User: The target is super-infection exclusion protein B from Gammaproteobacteria, possibly one domain of it, and the binder is a 66-residue minibinder.
Target: IKMQNDKVRSVIQNLTEEQSMVLCAALNEGRKYVVTSKQFPYISELIELGVLNKTFSRWNGKHILFPIEDIYWTELVASYDPYNIEIKPRPRSK
Starting binder: NAARLIRNLIEYAIDLIEFVIEDDRRQGRRGGRRRRIRRVMRVIRTIIMMVIRVIRRVQEEEEEEQ

The predicted pose of the binder on its target:
Amino acid sequence: IKMQNDKVRSVIQNLTEEQSMVLCAALNEGRKYVVTSKQFPYISELIELGVLNKTFSRWNGKHILFPIEDIYWTELVASYDPYNIEIKPRPRSK
Amino acid sequence: NAARLIRNLIEYAIDLIEFVIEDDRRQGRRGGRRRRIRRVMRVIRTIIMMVIRVIRRVQEEEEEEQ
């Protein structure tokens, strides 16, 4: 649990601008999934990081919906600043 | 490369707007025009804020080079 939390925070701390945008769009709409109709490299990166779940993805006729893993979603919600549309990594409190 | 980053942000925004419109249409008559406009404006706001952030970073880098 501790190593998993450290990994989750490290990944969120080091998101690129495109990765952050994709996740902020989901957070701003309250969607626990990322949407794409194309193979964007930054979405593939999120799958490789373990943020997005490829196995349970769903296709809706044009777009693929990739669920955001629970362990990341929890920290993303806690780190999201809706006023600035920004994911602000939180310092470890414990 | 700032230009490529901004292009990528806009490209994804267009894709997401297409999704929002299609998703609202599939929910049928329950979705209203106001809800659809609100959802699209949320995507646009997200992109505008991200683009502004990229431009500010480029300006800071130019000031450091001077």
What does the site look like?

Expert: It combines a helical face (E17, E18, M21, V22, A25, N28, E29), a strand (Y33 to T36) and loops around S37 to F40, K62 to H63 and Y83 to E86. So it offers a greasy strip centred on M21, with acidic residues on one side and basic ones (R31, K38, K62) on another. The binder lays two helices across it. Structures and outcomes here are all computed, and no experiment stands behind them.

User: The first trial is M49S, on helix 2. What does M49 do, and does serine serve as well?

Expert: M49 rests against the target's N84 and I85. Predicted affinity stays about level, so the starting design remains the incumbent. S49 keeps contact with I85 and hydrogen-bonds to the backbone of N84, which may offset the lost greasy surface.

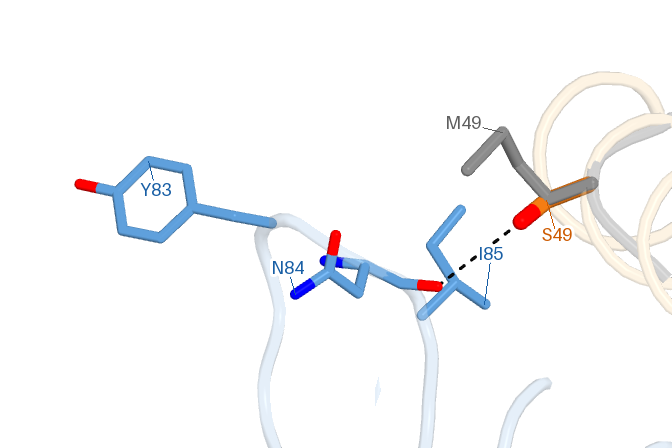
M49S beside target residues Y83, N84 and I85, with the old side chain gray, the new one orange and the target blue. Here and below, any dashes link polar atoms that lie close in one sampled model; some don't hold up in repeat predictions, and the text doesn't count them.

User: Next is L9R/E11D/M50I: two swaps on helix 1, one on helix 2.

Expert: L9 sits on the target's M21, E11 forms a salt bridge with K38 and touches F40, and M50 covers S20, M21 and C24. Together the swaps are predicted to weaken binding, and the incumbent stays. R9 gains a salt bridge with E17, but D11 loses the one to K38 and I50 reaches only M21. Aspartate's shorter side chain may explain the lost bridge, though the trial can't divide the blame.

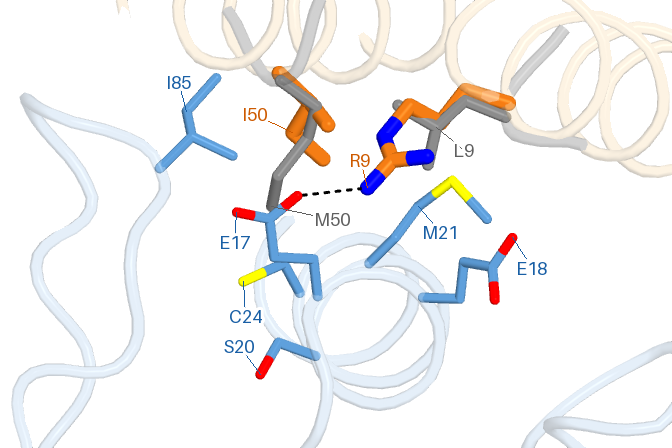
L9R and M50I near target residues E17, E18, S20, M21, C24 and I85.

User: What about R4Q/R42Y/T46M?

Expert: R4, on helix 1, has no steady contact. On helix 2, R42 lies on the target's N28, while T46 hydrogen-bonds to N28 and touches I85. The set is computed to be favorable and becomes the incumbent. Y42 now reaches N28, I85 and Y80, and M46 covers M21, A25 and I85. Added nonpolar contact is a likely reason, but the three swaps share the credit.

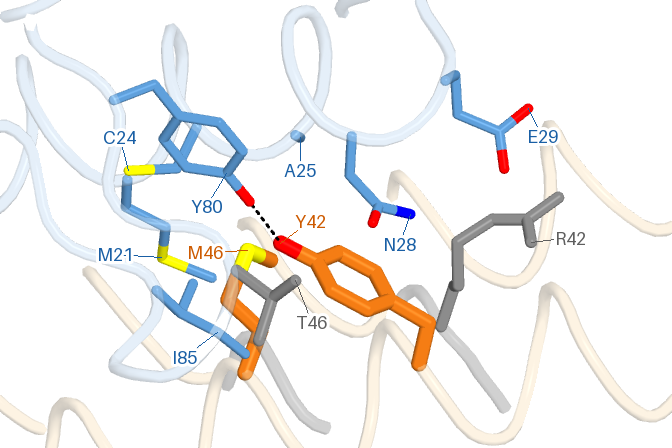
T46M and R42Y near target residues M21, C24, A25, N28, E29, Y80 and I85.

User: Then L16Q alone, on helix 1. Isn't it risky to give up a leucine?

Expert: L16 touches only the target's A25. Predicted affinity rises, and Q16 joins the incumbent. It keeps A25 and adds hydrogen bonds to R31 and to the backbone of V35. A polar side chain probably suits this polar edge better than leucine does.

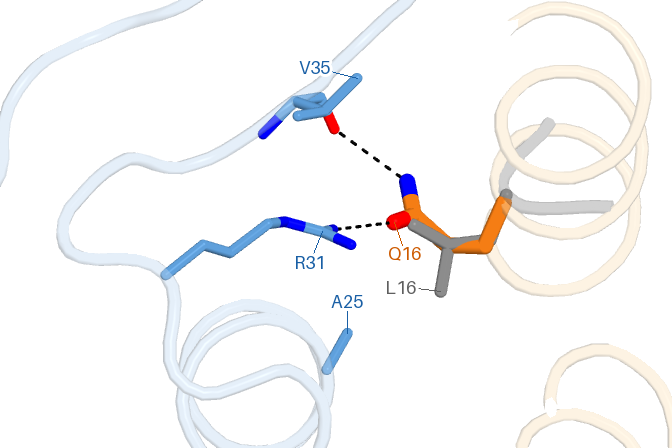
L16Q near target residues A25, R31 and V35.

User: The next trial is larger: L5F/D15I/F19Y on helix 1 and Y42R on helix 2.

Expert: L5 lies on the target's E17 and E18. D15 hydrogen-bonds to S37 and H63, F19 covers R31, V35 and H63, and Y42 touches N28. The combination is predicted to strengthen binding and is the new incumbent. F5 now also reaches M21, I15 covers T36, S37 and F40, Y19 adds Y33 through contact and a hydrogen bond, and R42 forms a salt bridge with E29. Broader nonpolar contact plus a new charge pair is a plausible reason, with no single swap isolated.

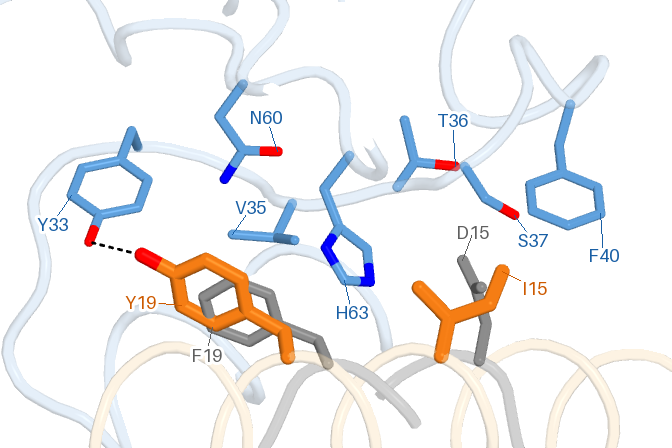
F19Y and D15I near target residues Y33, V35, T36, S37, F40, N60 and H63.

User: And L9R/I15T on helix 1 with R53Y/R57H on helix 2?

Expert: L9 still covers the target's M21, and I15 covers T36, S37 and F40. R53 hydrogen-bonds to the backbone of N84 and I85, and R57 pairs with E17. Predicted affinity falls sharply, so the incumbent holds. R9 touches only M21, T15 keeps just T36, Y53 moves to E17, and H57 has no steady contact. The lost salt bridge and thinner nonpolar contact probably both matter.

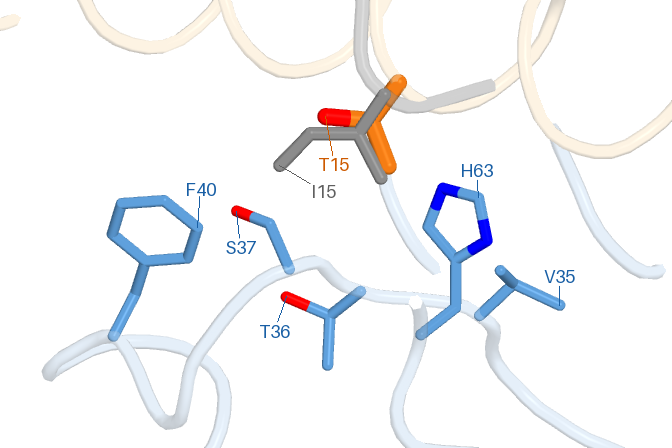
I15T near target residues V35, T36, S37, F40 and H63.

User: L9V comes alone. Is a smaller greasy residue enough over M21?

Expert: L9 has the target's M21 as its one contact. The swap is computed to be neutral, and the incumbent is unchanged. V9 still covers M21, so a modest nonpolar side chain seems sufficient.

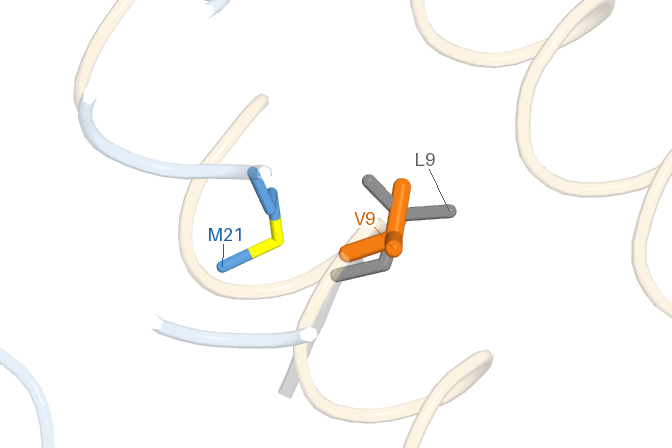
L9V near target residue M21.

User: Now L9V returns with Y19N on helix 1, plus R39L/M50L on helix 2.

Expert: Y19 touches the target's R31, Y33, V35 and H63, R39 pairs with E29, and M50 covers M21 and C24. This set is computed to be unfavorable, and the incumbent stays. N19 keeps V35 and hydrogen-bonds to N60, L39 hardly meets E29, and L50 covers M21 and I85. Since L9V alone is neutral, suspicion shifts to the others, perhaps the lost aromatic ring and the lost charge pair.

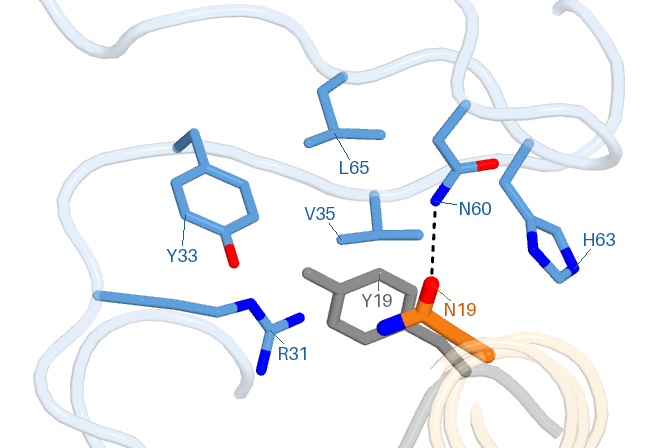
Y19N near target residues R31, Y33, V35, N60, H63 and L65.

User: F5A/Y19I on helix 1 with M46F on helix 2?

Expert: F5 covers the target's E17, E18 and M21, Y19 spans R31 to H63 as before, and M46 touches A25 and I85. Binding is predicted to weaken greatly, leaving the incumbent in place. A5 scarcely meets E18 and I19 keeps only V35, while F46 gains C24 and N28. The larger residue at 46 doesn't make up for what goes on helix 1, where two aromatic side chains vanish together.

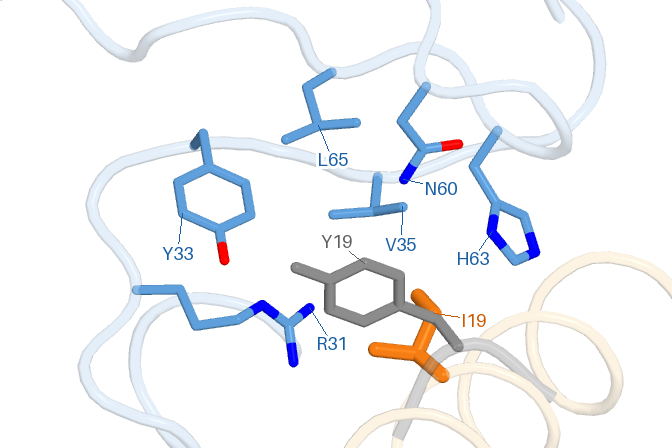
Y19I near target residues R31, Y33, V35, N60, H63 and L65.

User: What of Q16T/E18L on helix 1 and R42K/V43I on helix 2?

Expert: Q16 bonds to the target's R31 and V35 backbone and touches A25. R42 bonds to N28 and pairs with E29. E18 and V43 make only marginal contact. Predicted affinity holds steady, and the incumbent remains. T16 has little left beyond a graze of R31, and K42 keeps the N28 hydrogen bonds but not the E29 salt bridge. The contacts don't explain why those losses cost nothing.

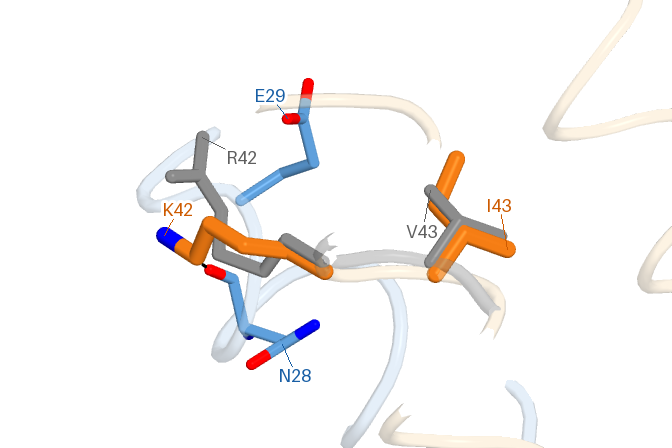
R42K and V43I near target residues N28 and E29.

User: F5A/Y12K/I15A on helix 1 and R39G on helix 2 are next.

Expert: Y12 is central: it covers the target's M21, V22, V35 and F40 and hydrogen-bonds to the V35 backbone. F5, I15 and R39 keep the contacts already described. The set is computed to be strongly unfavorable, so the incumbent survives. K12 pairs with E18 but leaves M21 and V22, A15 barely meets H63, and A5 and G39 hold nothing steady. Losing so much nonpolar surface at once is the likely cause.

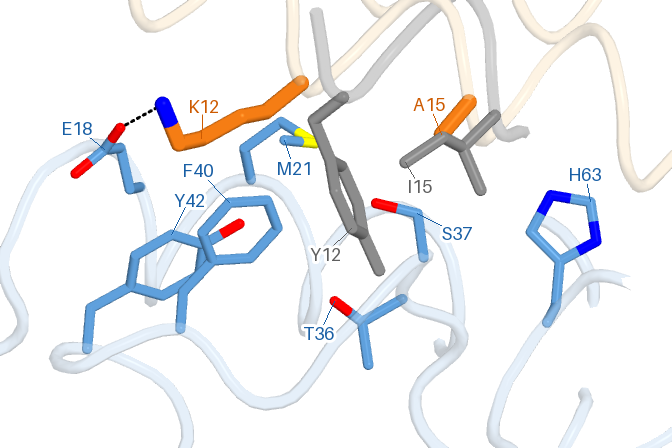
Y12K and I15A near target residues E18, M21, T36, S37, F40, Y42 and H63.

User: Y12F/I15D/R53N touches some of the same positions. Does it fare the same way?

Expert: The old contacts are Y12's central patch, I15's T36, S37 and F40, and R53's bonds to the target's N84 and I85 backbone. Here the prediction shows no real change, and the incumbent stays. F12 covers M21, V22 and A25 without the V35 hydrogen bond, D15 bonds to S37 and H63, and N53 keeps both backbone bonds. Retained aromatic and polar contacts may balance the losses.

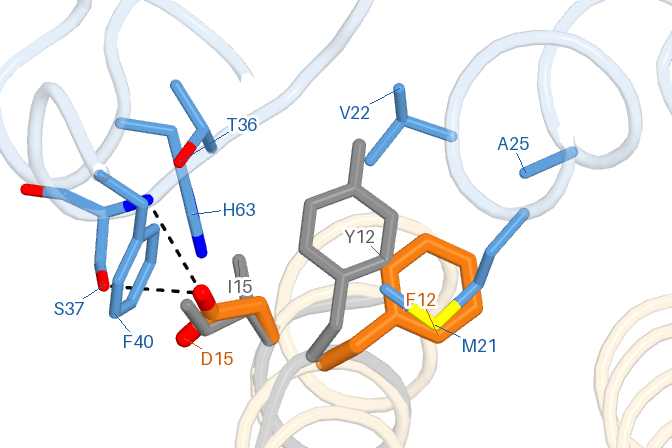
Y12F and I15D near target residues M21, V22, A25, T36, S37, F40 and H63.

User: And E22N on helix 1 with R39I/R53M on helix 2?

Expert: E22 pairs with the target's K62, R39 with E29, and R53 bonds to the N84 and I85 backbone. Predicted affinity falls, and the incumbent is kept. None of the three new residues makes a steady contact. Two salt bridges and a polar anchor disappear together, which fits the result.

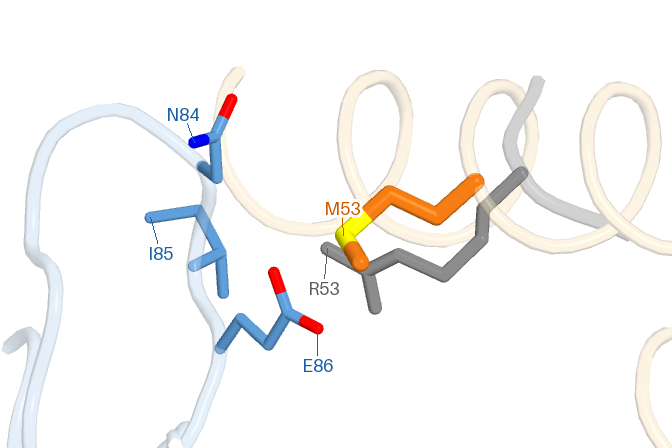
R53M near target residues N84, I85 and E86.

User: N8D/Y19F on helix 1 and M49I on helix 2 look gentle. Are they?

Expert: N8 hydrogen-bonds to the target's E18 and touches Y42, Y19 bonds to Y33, and M49 covers N84 and I85. Even so, the trio is predicted to weaken binding, and the incumbent stands. D8 puts a negative charge near E18, F19 keeps its packing but loses the Y33 hydrogen bond, and I49 keeps only I85. Repulsion between like charges is one likely contributor.

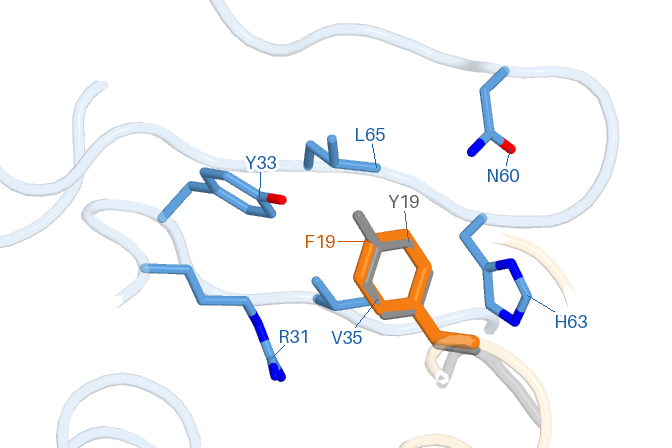
Y19F near target residues R31, Y33, V35, N60, H63 and L65.

User: Then F5N/L9Y/I15M on helix 1 with M46I on helix 2.

Expert: F5 covers the target's E17, E18 and M21, L9 covers M21, I15 lies on T36, S37 and F40, and M46 on A25 and I85. The outcome is a large predicted loss, so the incumbent stays. N5 and Y9 both hydrogen-bond to E17, M15 matches I15's contacts, and I46 adds N28. The clearest loss is F5's nonpolar cover, though the swaps aren't separated.

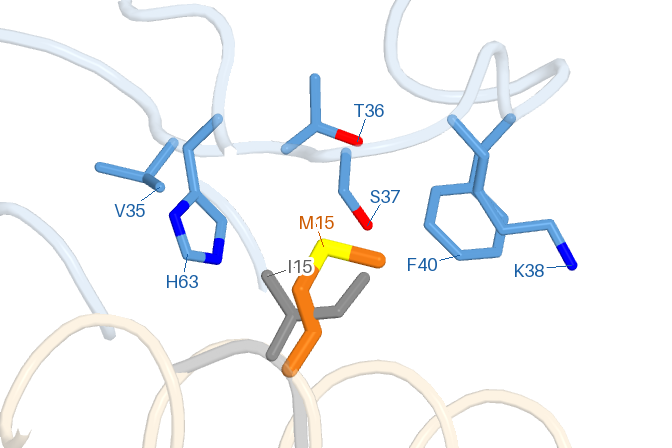
I15M near target residues V35, T36, S37, K38, F40 and H63.

User: What does N8I do alongside R45Q/M50L on helix 2?

Expert: N8 bonds to the target's E18, R45 to the backbone of Y83, and M50 covers M21 and C24. Together these swaps are computed to be highly unfavorable, and the incumbent remains. I8 touches F40 and Y42 but can't hydrogen-bond to E18 through its side chain, Q45 has no steady contact, and L50 shifts to I85. Lost polar contacts at 8 and 45 are the likelier reasons.

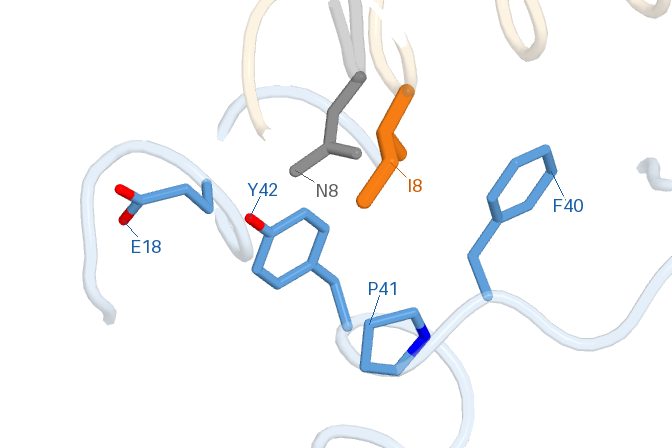
N8I near target residues E18, F40, P41 and Y42.

User: N8F tests position 8 alone. Could an aromatic ring do better?

Expert: N8 has its hydrogen bond to the target's E18 and its contact with Y42. Predicted affinity falls, with the incumbent unchanged. F8 gains V22 and F40 and keeps Y42, yet gives up E18, and Y12 loses M21. Extra greasy contact apparently doesn't repay the lost polar one.

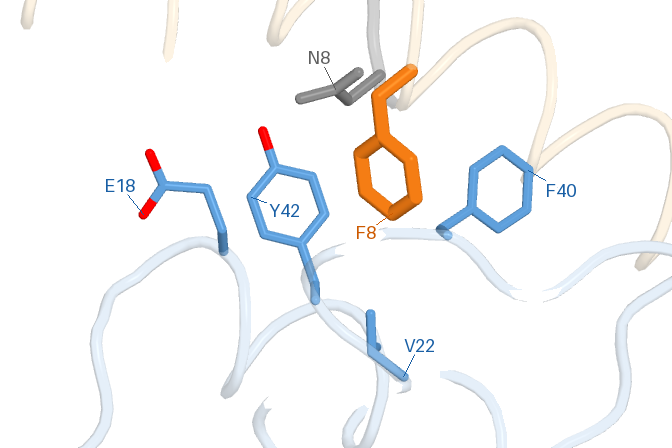
N8F near target residues E18, V22, F40 and Y42.

User: And M50L alone?

Expert: M50 covers the target's M21 and C24. The swap is predicted to leave binding about where it was, so the incumbent stays. L50 touches I85 instead, one nonpolar contact apparently standing in for others.

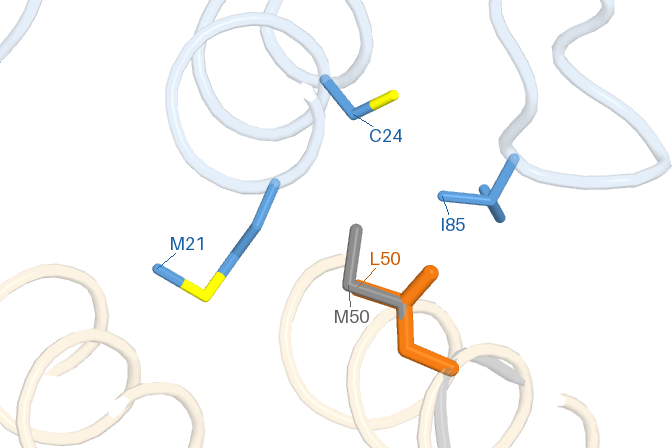
M50L near target residues M21, C24 and I85.

User: Which design comes out best overall?

Expert: The one set by L5F/D15I/F19Y/Y42R, which also carries R4Q, T46M and L16Q. It is predicted to bind far better than the starting design.
Final binder: NAAQFIRNLIEYAIIQIEYVIEDDRRQGRRGGRRRRIRRVMRVIRMIIMMVIRVIRRVQEEEEEEQ

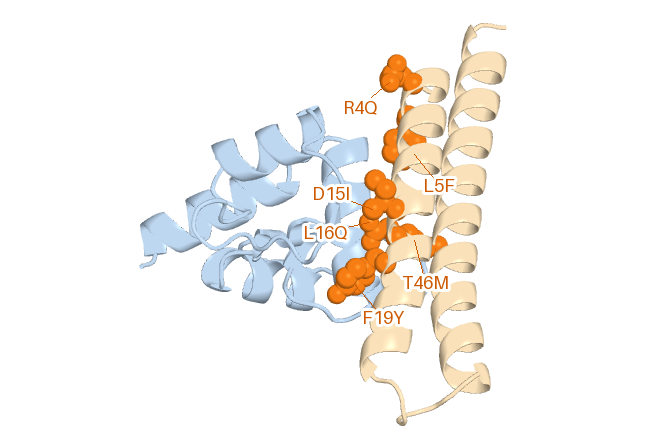
The whole final complex, target pale blue and binder pale orange, with side chains that differ from the start as orange spheres.

User: So what does this target want from a binder?

Expert: On helix 1, the predictions favor a large aromatic at 5 over E17, E18 and M21; alanine and asparagine there appear only in sets that lose badly. Position 9 needs modest nonpolar cover for M21, and valine serves. Position 12 seems to want an aromatic, with phenylalanine tolerated in a neutral set and lysine found in a poor one. Tyrosine suits 19, where every replacement sits in a losing set. Asparagine is favored at 8, where phenylalanine alone does worse. Glutamine beats leucine at 16, and threonine appears in a neutral set. Position 15 is less settled, since both isoleucine and aspartate occur in good company.

On helix 2, basic residues at 39 and 42 face E29, and arginines at 45 and 57 reach the Y83 backbone and E17. Position 53 wants a polar side chain for the N84 and I85 backbone, and asparagine can supply it. Methionine at 46 suits A25 and I85, while 49 and 50 are more forgiving.

What to avoid is stripping the aromatics from helix 1, placing negative charge near E18, or dropping several salt bridges at once. Many of these swaps were tried only in groups, so those lessons remain tentative.